Designing an antibody Fv against a Psychrobacter DUF2188 domain-containing protein

The target, a DUF2188 domain-containing protein from Psychrobacter or possibly one domain of it: MNTKLSGNDLTLAMLERGDEQVWCAVSHKSAEHAMETIINVSSDFIMHIVAFEDGHFLCKEGGRWKYAIPIKKAELTQEEVGL

The starting Fv: VH: QVQLQQSGADLVRPGASVKLSCTASGFTITNNQMHWVKQRPEQGLEWIGRIFLLLGTTKYAPKFQDKATLTADTSSNTAYLQLSSLTSEDTAVYYCGRGIMFESWGQGTTLTVSS VL: DIVMTQSQKLMSTSVGDRVSITCKASQIVGRRLAWYQQKPGQSPKPLIYLASNRYTGVPDRFTGSGSGTDFTLTINNVQSDDLADYFCLQIYYTPRTFGAGTKLELK

Folding the sequences together gives this model.
């Protein structure tokens, strides 16, 4: 019986199953801090994670992160933006 | 249908160098880690290293740092393993693999180093 | 280097049996542990990633478990097609290191 994966473990599983990249909210500090970037609508900490090496997630945008939480990319519709 | 096609078996003399190839189809080597593994019956499987063109990095196991050189050619979608100063200890089957966990493996190349 | 120890080099079993193959790491590797199957004359085939996740196409009679240092691959209802070498791989530390393998043979 498999435990449901979340957080870093879910990112690791997606990479290890063969995904070339994973769209993630990232943080140096915690999963909670990574989630704050989503809540605050901040793209500065949304990255494409391509590897995990030496205790850090590596992104194609550059940099190294201790925490990477998979997110879903969404496209806004005209109606959602009030047009 | 991901495939890794490796070069054919090779017989070489001690002291020579050899360059083994691994041609990918069904994916682009640029966006994937490409790994090399050595297999001998009594010593099992040994990780040689990996090249990751997307990040521009190459890593080697320390045992292979002075033995192996990993390169790649994006135009032919081919990864290479060069082995130098061959000895009988280099006689083995060599595999290439795609992805962090070797989700796909090549068929292997048998290298025989014999005087 | 992390030493991956598979204490069972050879296991003899019968069709329908349950077999457990163990792998022990010399240091904590978390869950970054994979299992592979290799049949004679063939390249390795991935079975399990992240200690317990099956790759697509792997029968659910193959079960991975463990974390930290102690890991187990369990094969329920062994089939004749399961005759192979089985080995673990840790990817938590560089260099990546394999277990020496466990050969499964049928009686």
């Amino acid at each position: 019986m498999n435990t449901k994966l979340s957080g870093n473990d879910l990112t690791l599983a997606m990479l290890e199953r063969g995904d070339e990249q994973v769209w993630c909210a990232v943080s140096h500090k915690s999963a909670e801090h990574a989630m704050e970037t989503i809540i605050n609508v901040s793209s500065d900490f949304i990255m494409h994670i391509v590897a995990f090496e030496d205790g850090h997630f590596l992104c194609k945008e550059g940099g190294r992160w201790k925490y990477a939480i998979p997110i879903k990319k969404a496209e806004l519709t005209q109606e959602e933006v009030g047009l | 249908q991901v495939q890794l096609q490796q070069s054919g078996a090779d017989l070489v003399r001690p002291g020579a160098s050899v360059k083994l190839s691994c041609t990918a189809s069904g994916f682009t080597i640029t966006n994937n880690q490409m790994h090399w593994v050595k297999q001998r019956p009594e010593q099992g499987l040994e990780w040689i290293g990996r090249i990751f063109l997307l990040l521009g990095t190459t890593k080697y196991a320390p045992k292979f740092q002075d033995k192996a050189t990993l390169t790649a050619d994006t135009s032919s979608n081919t990864a290479y393993l060069q082995l130098s100063s061959l000895t009988s200890e280099d006689t083995a089957v060599y595999y290439c693999g795609r992805g962090i966990m070797f989700e796909s493996w090549g068929q292997g190349t048998t290298l025989t180093v014999s005087s | 280097d992390i030493v991956m120890t598979q204490s069972q080099k050879l296991m003899s079993t019968s069709v329908g049996d349950r077999v457990s193959i163990t792998c022990k790491a010399s240091q904590i590797v978390g869950r970054r542990l994979a299992w592979y199957q290799q049949k004679p004359g063939q390249s390795p085939k991935p079975l399990i990633y992240l200690a317990s996740n099956r790759y697509t196409g792997v029968p659910d009679r193959f079960t991975g478990s463990g974390s930290g240092t102690d890991f187990t691959l369990t094969i329920n209802n062994v089939q004749s097609d399961d005759l192979a070498d089985y080995f673990c791989l840790q990817i938590y530390y560089t260099p990546r290191t394999f277990g020496a393998g466990t050969k499964l043979e049928l009686k």

The site combines a target helix carrying D9, L12, A13, L15 and E16, the loop leading to E20, and a hairpin running from V50 through F52, E53 and D54 to L58. Both ends of the target chain lie nearby.

Every structure and every effect on binding here is a computed prediction, not a measurement. Antibody residues are numbered sequentially along each chain and marked heavy-chain or light-chain; unmarked residues are the target's. Each round makes substitutions in the incumbent, the best design so far, and is compared with it.

Round 1. We begin with heavy-chain Q33->E / light-chain R32->A. The glutamine grazes V50, A51 and E53, while the arginine forms a salt bridge with E16, packs on F52 and hydrogen-bonds to its backbone. Predicted affinity decreases, and the starting design stays. The variant has no reliable pose, but losing a positive charge and adding a negative one plausibly suits this acidic surface poorly.

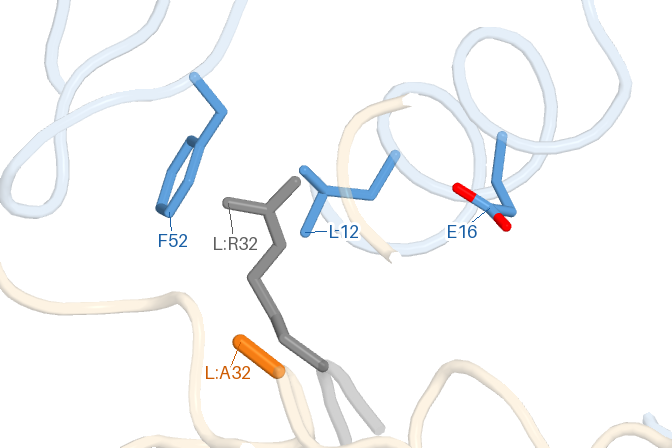
Light-chain R32->A beside L12, E16 and F52, with the old side chain gray, the new one orange and target residues blue, as in all close-ups. These views use one predicted model apiece and draw its polar contacts as dashes; only those that persist from model to model count as bonds in the text.

Round 2. Next comes heavy-chain N32->D / heavy-chain L55->V. The asparagine hydrogen-bonds to E20, and the leucine rests on V50 and L58. The pair is expected to hurt badly and is dropped. The model cannot place the variant with confidence. Aspartate may repel E20, and the shorter valine may not reach the hydrophobic patch.

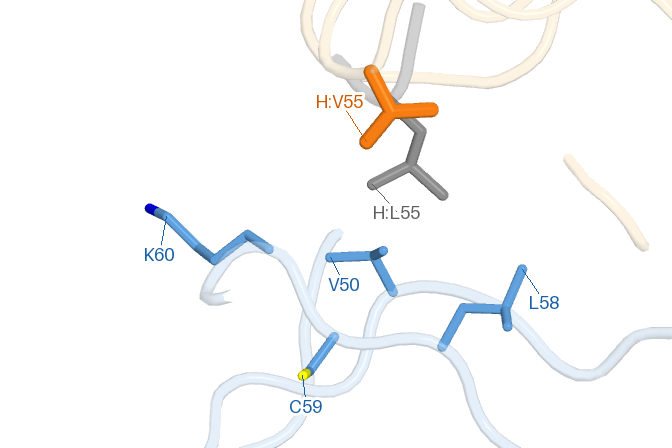
Heavy-chain L55->V near V50, L58, C59 and K60, with the variant laid onto the earlier pose.

Round 3. In heavy-chain F52->Y / light-chain R31->N, the phenylalanine starts against V50 and the arginine has no consistent target partner. By the model, the variant is far less likely to bind, so it is discarded. No dependable pose emerges, and the contacts do not reveal which substitution is responsible.

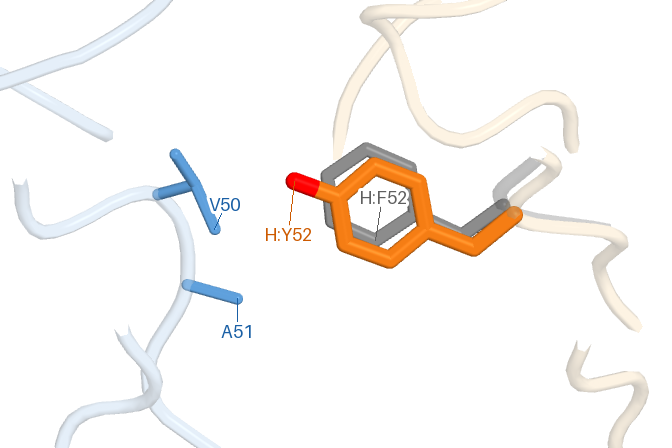
Heavy-chain F52->Y near V50 and A51, with the variant laid onto the earlier pose.

Round 4. Two leucines change in heavy-chain L54->V / light-chain L50->I. The first touches V50 and K60; the second lies on L12 and A13, its backbone hydrogen-bonded to E16. Predicted affinity decreases sharply, and neither is kept. The pose is again uncertain. Both replacements branch close to the backbone, which might disturb packing in this arrangement.

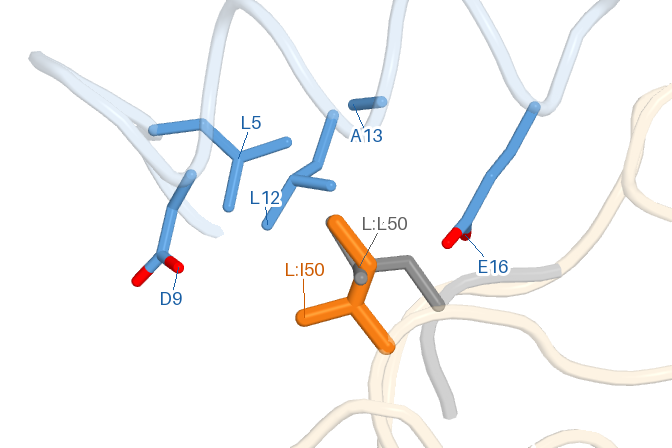
Light-chain L50->I with L5, D9, L12, A13 and E16.

Round 5. Light-chain R32->M / light-chain T94->M replaces the arginine that holds E16 and F52, and a threonine that just brushes D54. This is expected to hurt, and the incumbent stands. No trustworthy pose is found. Methionine retains length without charge, so together with round 1 this suggests, without isolating it, that the arginine's charge matters.

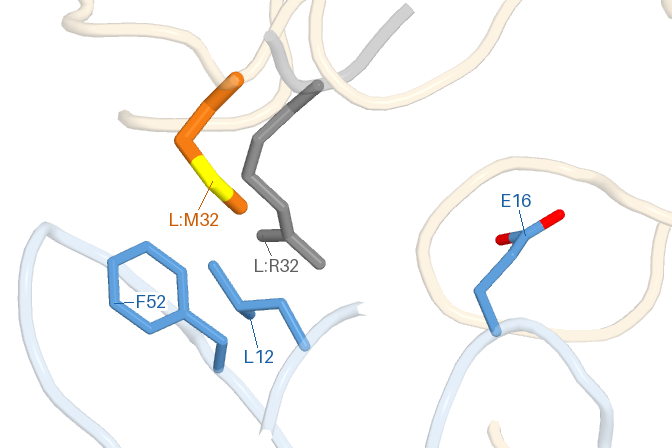
Light-chain R32->M with L12, E16 and F52.

Round 6. Consider heavy-chain E103->S / light-chain Y55->R. The glutamate sits against G18, while the tyrosine packs on R17 and hydrogen-bonds to the E16 backbone. Predicted affinity increases greatly, making this the incumbent. The pose shifts. The serine now hydrogen-bonds to E16 through both side chain and backbone, and the new arginine packs on the terminal L83. Heavy-chain R98 gains a bond to the E16 backbone, while light-chain R32 gives up its E16 salt bridge and heavy-chain N32 its bond to E20. Exchanging an acid for a small hydroxyl probably lets CDR-H3 settle around E16, though the two substitutions share the credit.

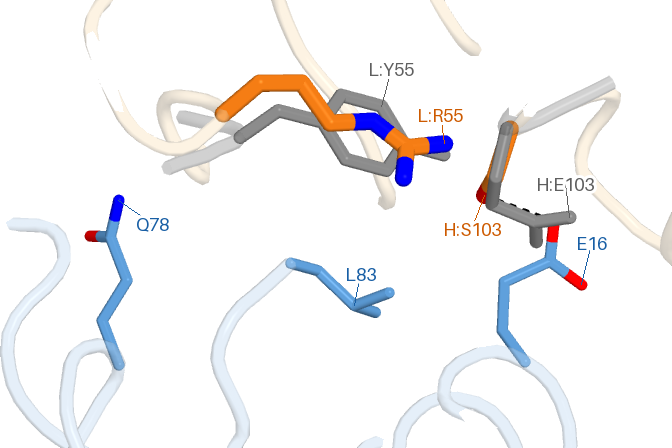
Heavy-chain E103->S / light-chain Y55->R with E16, Q78 and L83, the earlier binder laid onto the variant's pose.

Round 7. Heavy-chain N31->H / light-chain R55->Y alters an asparagine resting on E20 and returns the arginine on L83 to tyrosine. The pair is expected to help and is carried forward. Both new residues keep the same partners, and light-chain T56 gains a hydrogen bond to the L83 backbone. An aromatic ring may be the better neighbor for leucine. Since the arginine proves dispensable, the serine looks the likelier source of the previous gain.

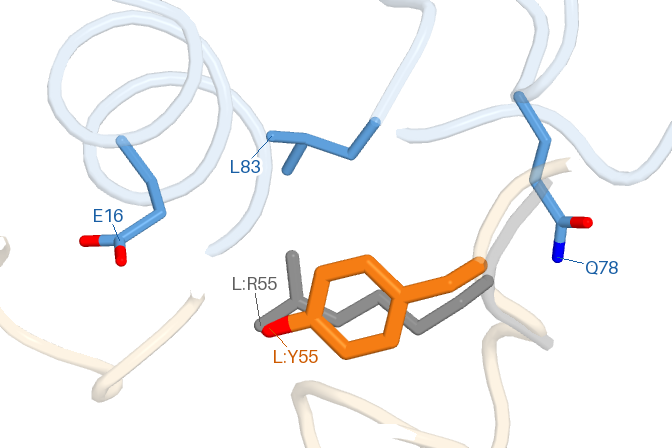
Light-chain R55->Y with E16, Q78 and L83.

Round 8. Now take heavy-chain Q33->F / light-chain N53->Y. The glutamine only skims A51, F52 and E53, and the asparagine hydrogen-bonds to Q78. The model finds this variant more likely to bind, and it becomes the incumbent. The phenylalanine packs on A51 and E53. The tyrosine spans T3, L5 and Q78 and hydrogen-bonds to D9, while light-chain R96 gains a salt bridge with E53. Both rings appear to cover surface that the smaller residues left unused.

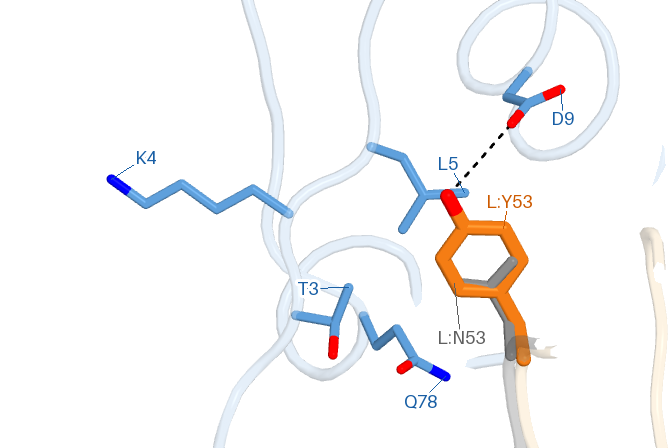
Light-chain N53->Y with T3, K4, L5, D9 and Q78.

Round 9. The substitutions are heavy-chain G99->K / light-chain Y55->F, at a glycine scarcely touching E16 and the tyrosine on L83. Predicted affinity decreases, so both are rejected. The lysine packs on E16 and bonds to the L15 backbone, and the phenylalanine still meets L83. However, heavy-chain R98 loses its bond to E16 and light-chain Y53 its bond to D9. A long side chain may crowd CDR-H3, although the missing hydroxyl could also contribute.

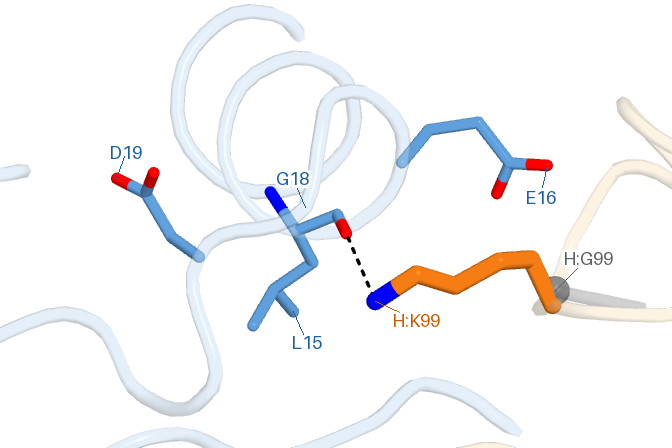
Heavy-chain G99->K with L15, E16, G18 and D19.

Round 10. Light-chain Y49->E / light-chain T94->H changes a framework tyrosine on L83 and a threonine that now grips D54 through side-chain and backbone hydrogen bonds. By the model, binding becomes much less likely, and the incumbent is unchanged. The glutamate makes only glancing contact with A13 and E16, as does the histidine with D54. Light-chain Y53 loses D9 and Q78, and the heavy-chain K59 salt bridge to E53 breaks. The likely costs are an acid near E16 in place of hydrophobic packing, and the lost hold on D54.

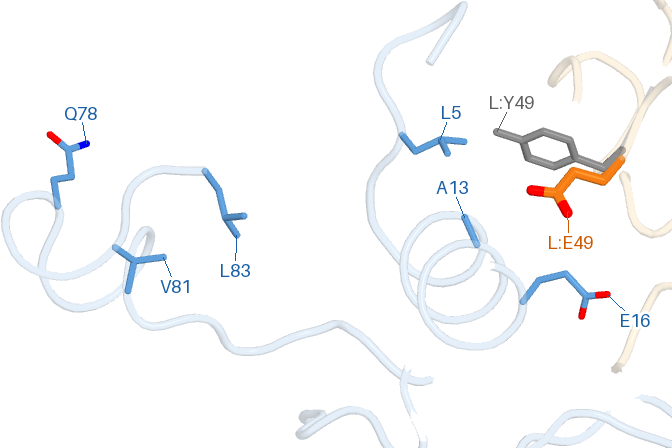
Light-chain Y49->E with L5, A13, E16, Q78, V81 and L83.

Round 11. The same residues, on L83 and D54 respectively, change in light-chain Y49->W / light-chain T94->N. Predicted affinity is about the same, and the incumbent is retained. Tryptophan covers L5, A13 and L83. Asparagine keeps the backbone bond to D54 and hydrogen-bonds to E53, but heavy-chain K59 loses its salt bridges to both. An aromatic and a small polar residue seem acceptable here, with gains perhaps offsetting losses.

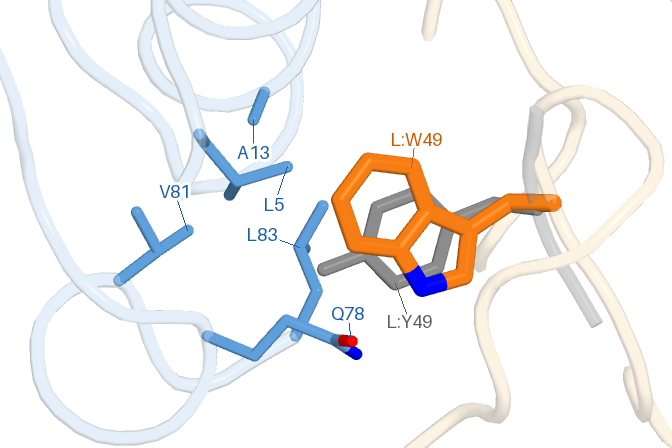
Light-chain Y49->W with L5, A13, Q78, V81 and L83.

Round 12. Heavy-chain F52->Y / heavy-chain L54->V combines substitutions from rounds 3 and 4. The phenylalanine now packs on V50 and A51, the leucine on V50. The model sees little difference, and neither is adopted. The tyrosine adds a hydrogen bond to the V50 backbone and the valine touches V50 and K60, while heavy-chain L55 comes away from V50 and L58. The earlier failures may therefore reflect the accompanying light-chain substitutions or the earlier pose.

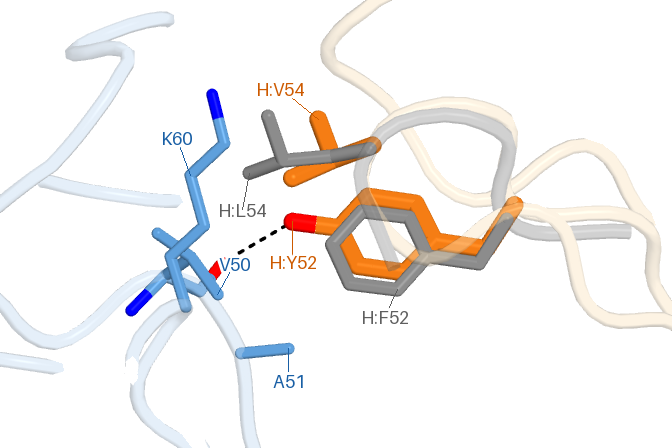
Heavy-chain F52->Y / heavy-chain L54->V with V50, A51 and K60.

Round 13. Light-chain Y92->A / light-chain T94->F replaces a tyrosine lying on F52 and G55, along with the threonine bonded to D54. The change is expected to hurt and is set aside. Backbone hydrogen bonds to the hairpin survive at both positions, but alanine loses the packing, and phenylalanine leans on E53 with no side-chain bond to D54. Backbone pairing alone seems unable to make up for those side chains.

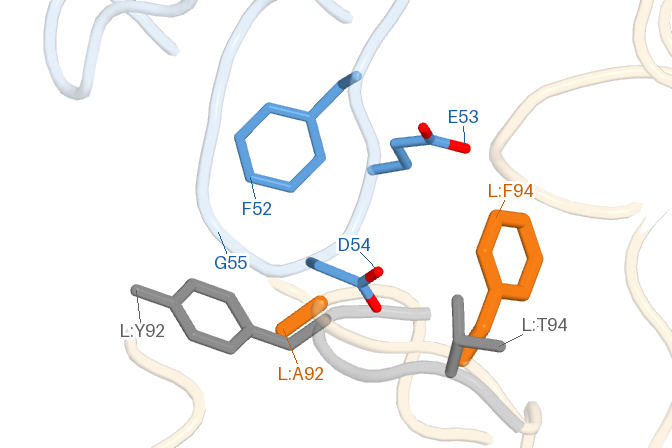
Light-chain Y92->A / light-chain T94->F with F52, E53, D54 and G55.

Round 14. In light-chain Y53->I / light-chain T56->K, the tyrosine starts in contact with T3, L5, D9 and Q78, and the threonine is hydrogen-bonded to the L83 backbone. Predicted affinity decreases, leaving the incumbent in place. Isoleucine keeps L5 and Q78 but misses T3 and D9, and lysine retains only the backbone-to-backbone bond with L83. Each substitution removes a bonding hydroxyl, a plausible cause.

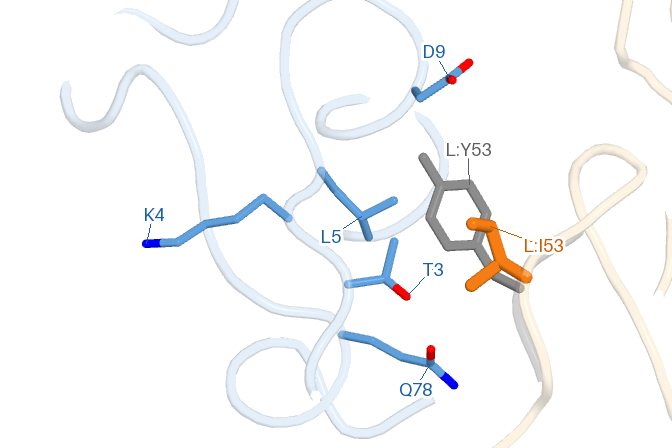
Light-chain Y53->I with T3, K4, L5, D9 and Q78.

Round 15. Heavy-chain F33->P / light-chain I91->L exchanges the ring on A51 and E53 and an isoleucine that grazes F52. The variant is less likely to bind, by the model, and is not kept. Proline makes no lasting contact, and leucine remains as marginal as isoleucine. Heavy-chain L55, heavy-chain I100 and light-chain R96 also lose packing on the hairpin, so the missing ring is the stronger suspect.

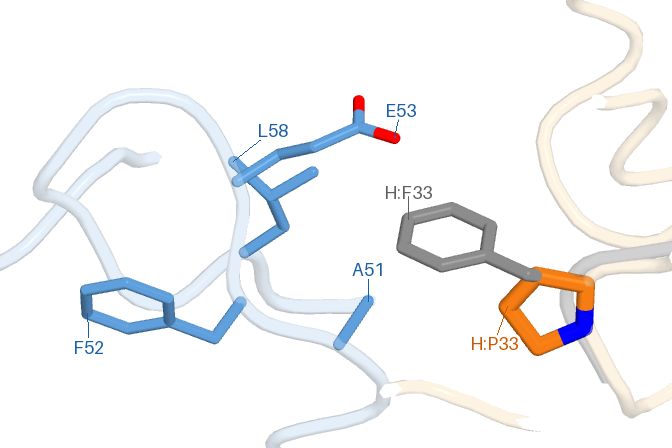
Heavy-chain F33->P with A51, F52, E53 and L58.

Round 16. Heavy-chain K59->E / light-chain R96->K concerns a lysine salt-bridged to E53 and D54 and an arginine salt-bridged to E53. Predicted affinity hardly moves, and the incumbent stays. The new lysine preserves its bridge, while the glutamate puts a like charge near E53. The contacts do not explain this tolerance, though round 11 also hints that the heavy-chain K59 bridges are dispensable.

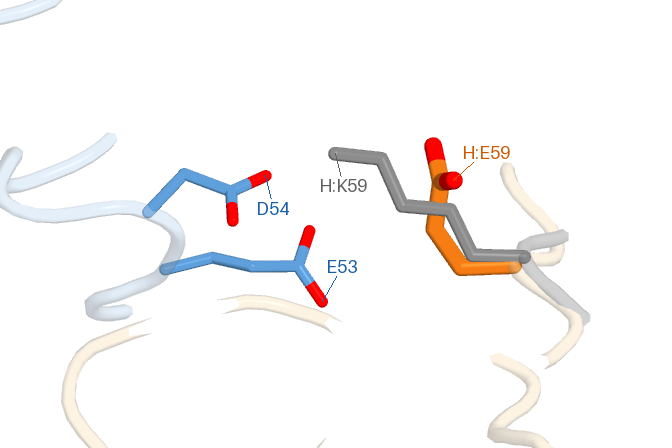
Heavy-chain K59->E with E53 and D54.

The best design is that of round 8, with a confidently modelled interface and a predicted affinity far above the start. Its net changes are heavy-chain N31->H / heavy-chain Q33->F / heavy-chain E103->S / light-chain N53->Y.

The final Fv: VH: QVQLQQSGADLVRPGASVKLSCTASGFTITHNFMHWVKQRPEQGLEWIGRIFLLLGTTKYAPKFQDKATLTADTSSNTAYLQLSSLTSEDTAVYYCGRGIMFSSWGQGTTLTVSS VL: DIVMTQSQKLMSTSVGDRVSITCKASQIVGRRLAWYQQKPGQSPKPLIYLASYRYTGVPDRFTGSGSGTDFTLTINNVQSDDLADYFCLQIYYTPRTFGAGTKLELK

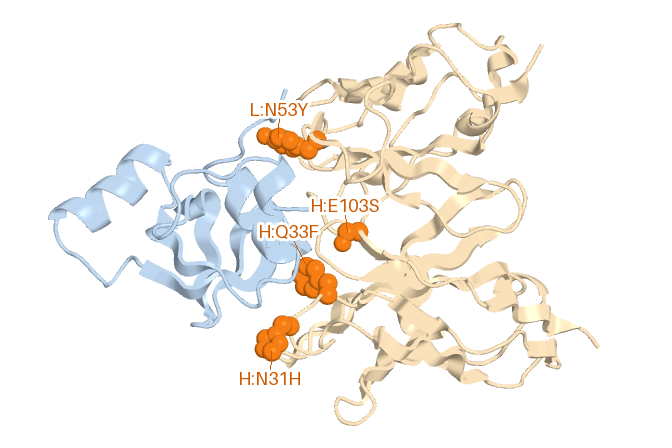
The final complex, with the target pale blue, the binder pale orange and side chains that differ from the start as orange spheres.

What does this target want? The predictions favor a CDR-H3 that surrounds E16 with hydrogen bonds, using heavy-chain R98, the backbone from heavy-chain I100 onward and a small hydroxyl at heavy-chain 103. They favor hydrophobic cover for the hairpin, with rings at heavy-chain 33, heavy-chain 52 and light-chain 92, plus a small polar residue at light-chain 94 by D54. Across the site, they favor tyrosine at light-chain 53, reaching L5, Q78 and D9, with aromatics at light-chain 49 and 55 and threonine at light-chain 56 around L83. In the final model, light-chain R31 and R32 pair with D9, and heavy-chain R50 and light-chain R96 with E53.

The predictions mostly disfavor acids near E16, E20 or E53, with heavy-chain 59 a tolerated exception. They also argue against bulk at heavy-chain 99, rings at light-chain 94 and removing the aromatics that pack on the target. Because every substitution came paired with another, each single-position preference remains an inference.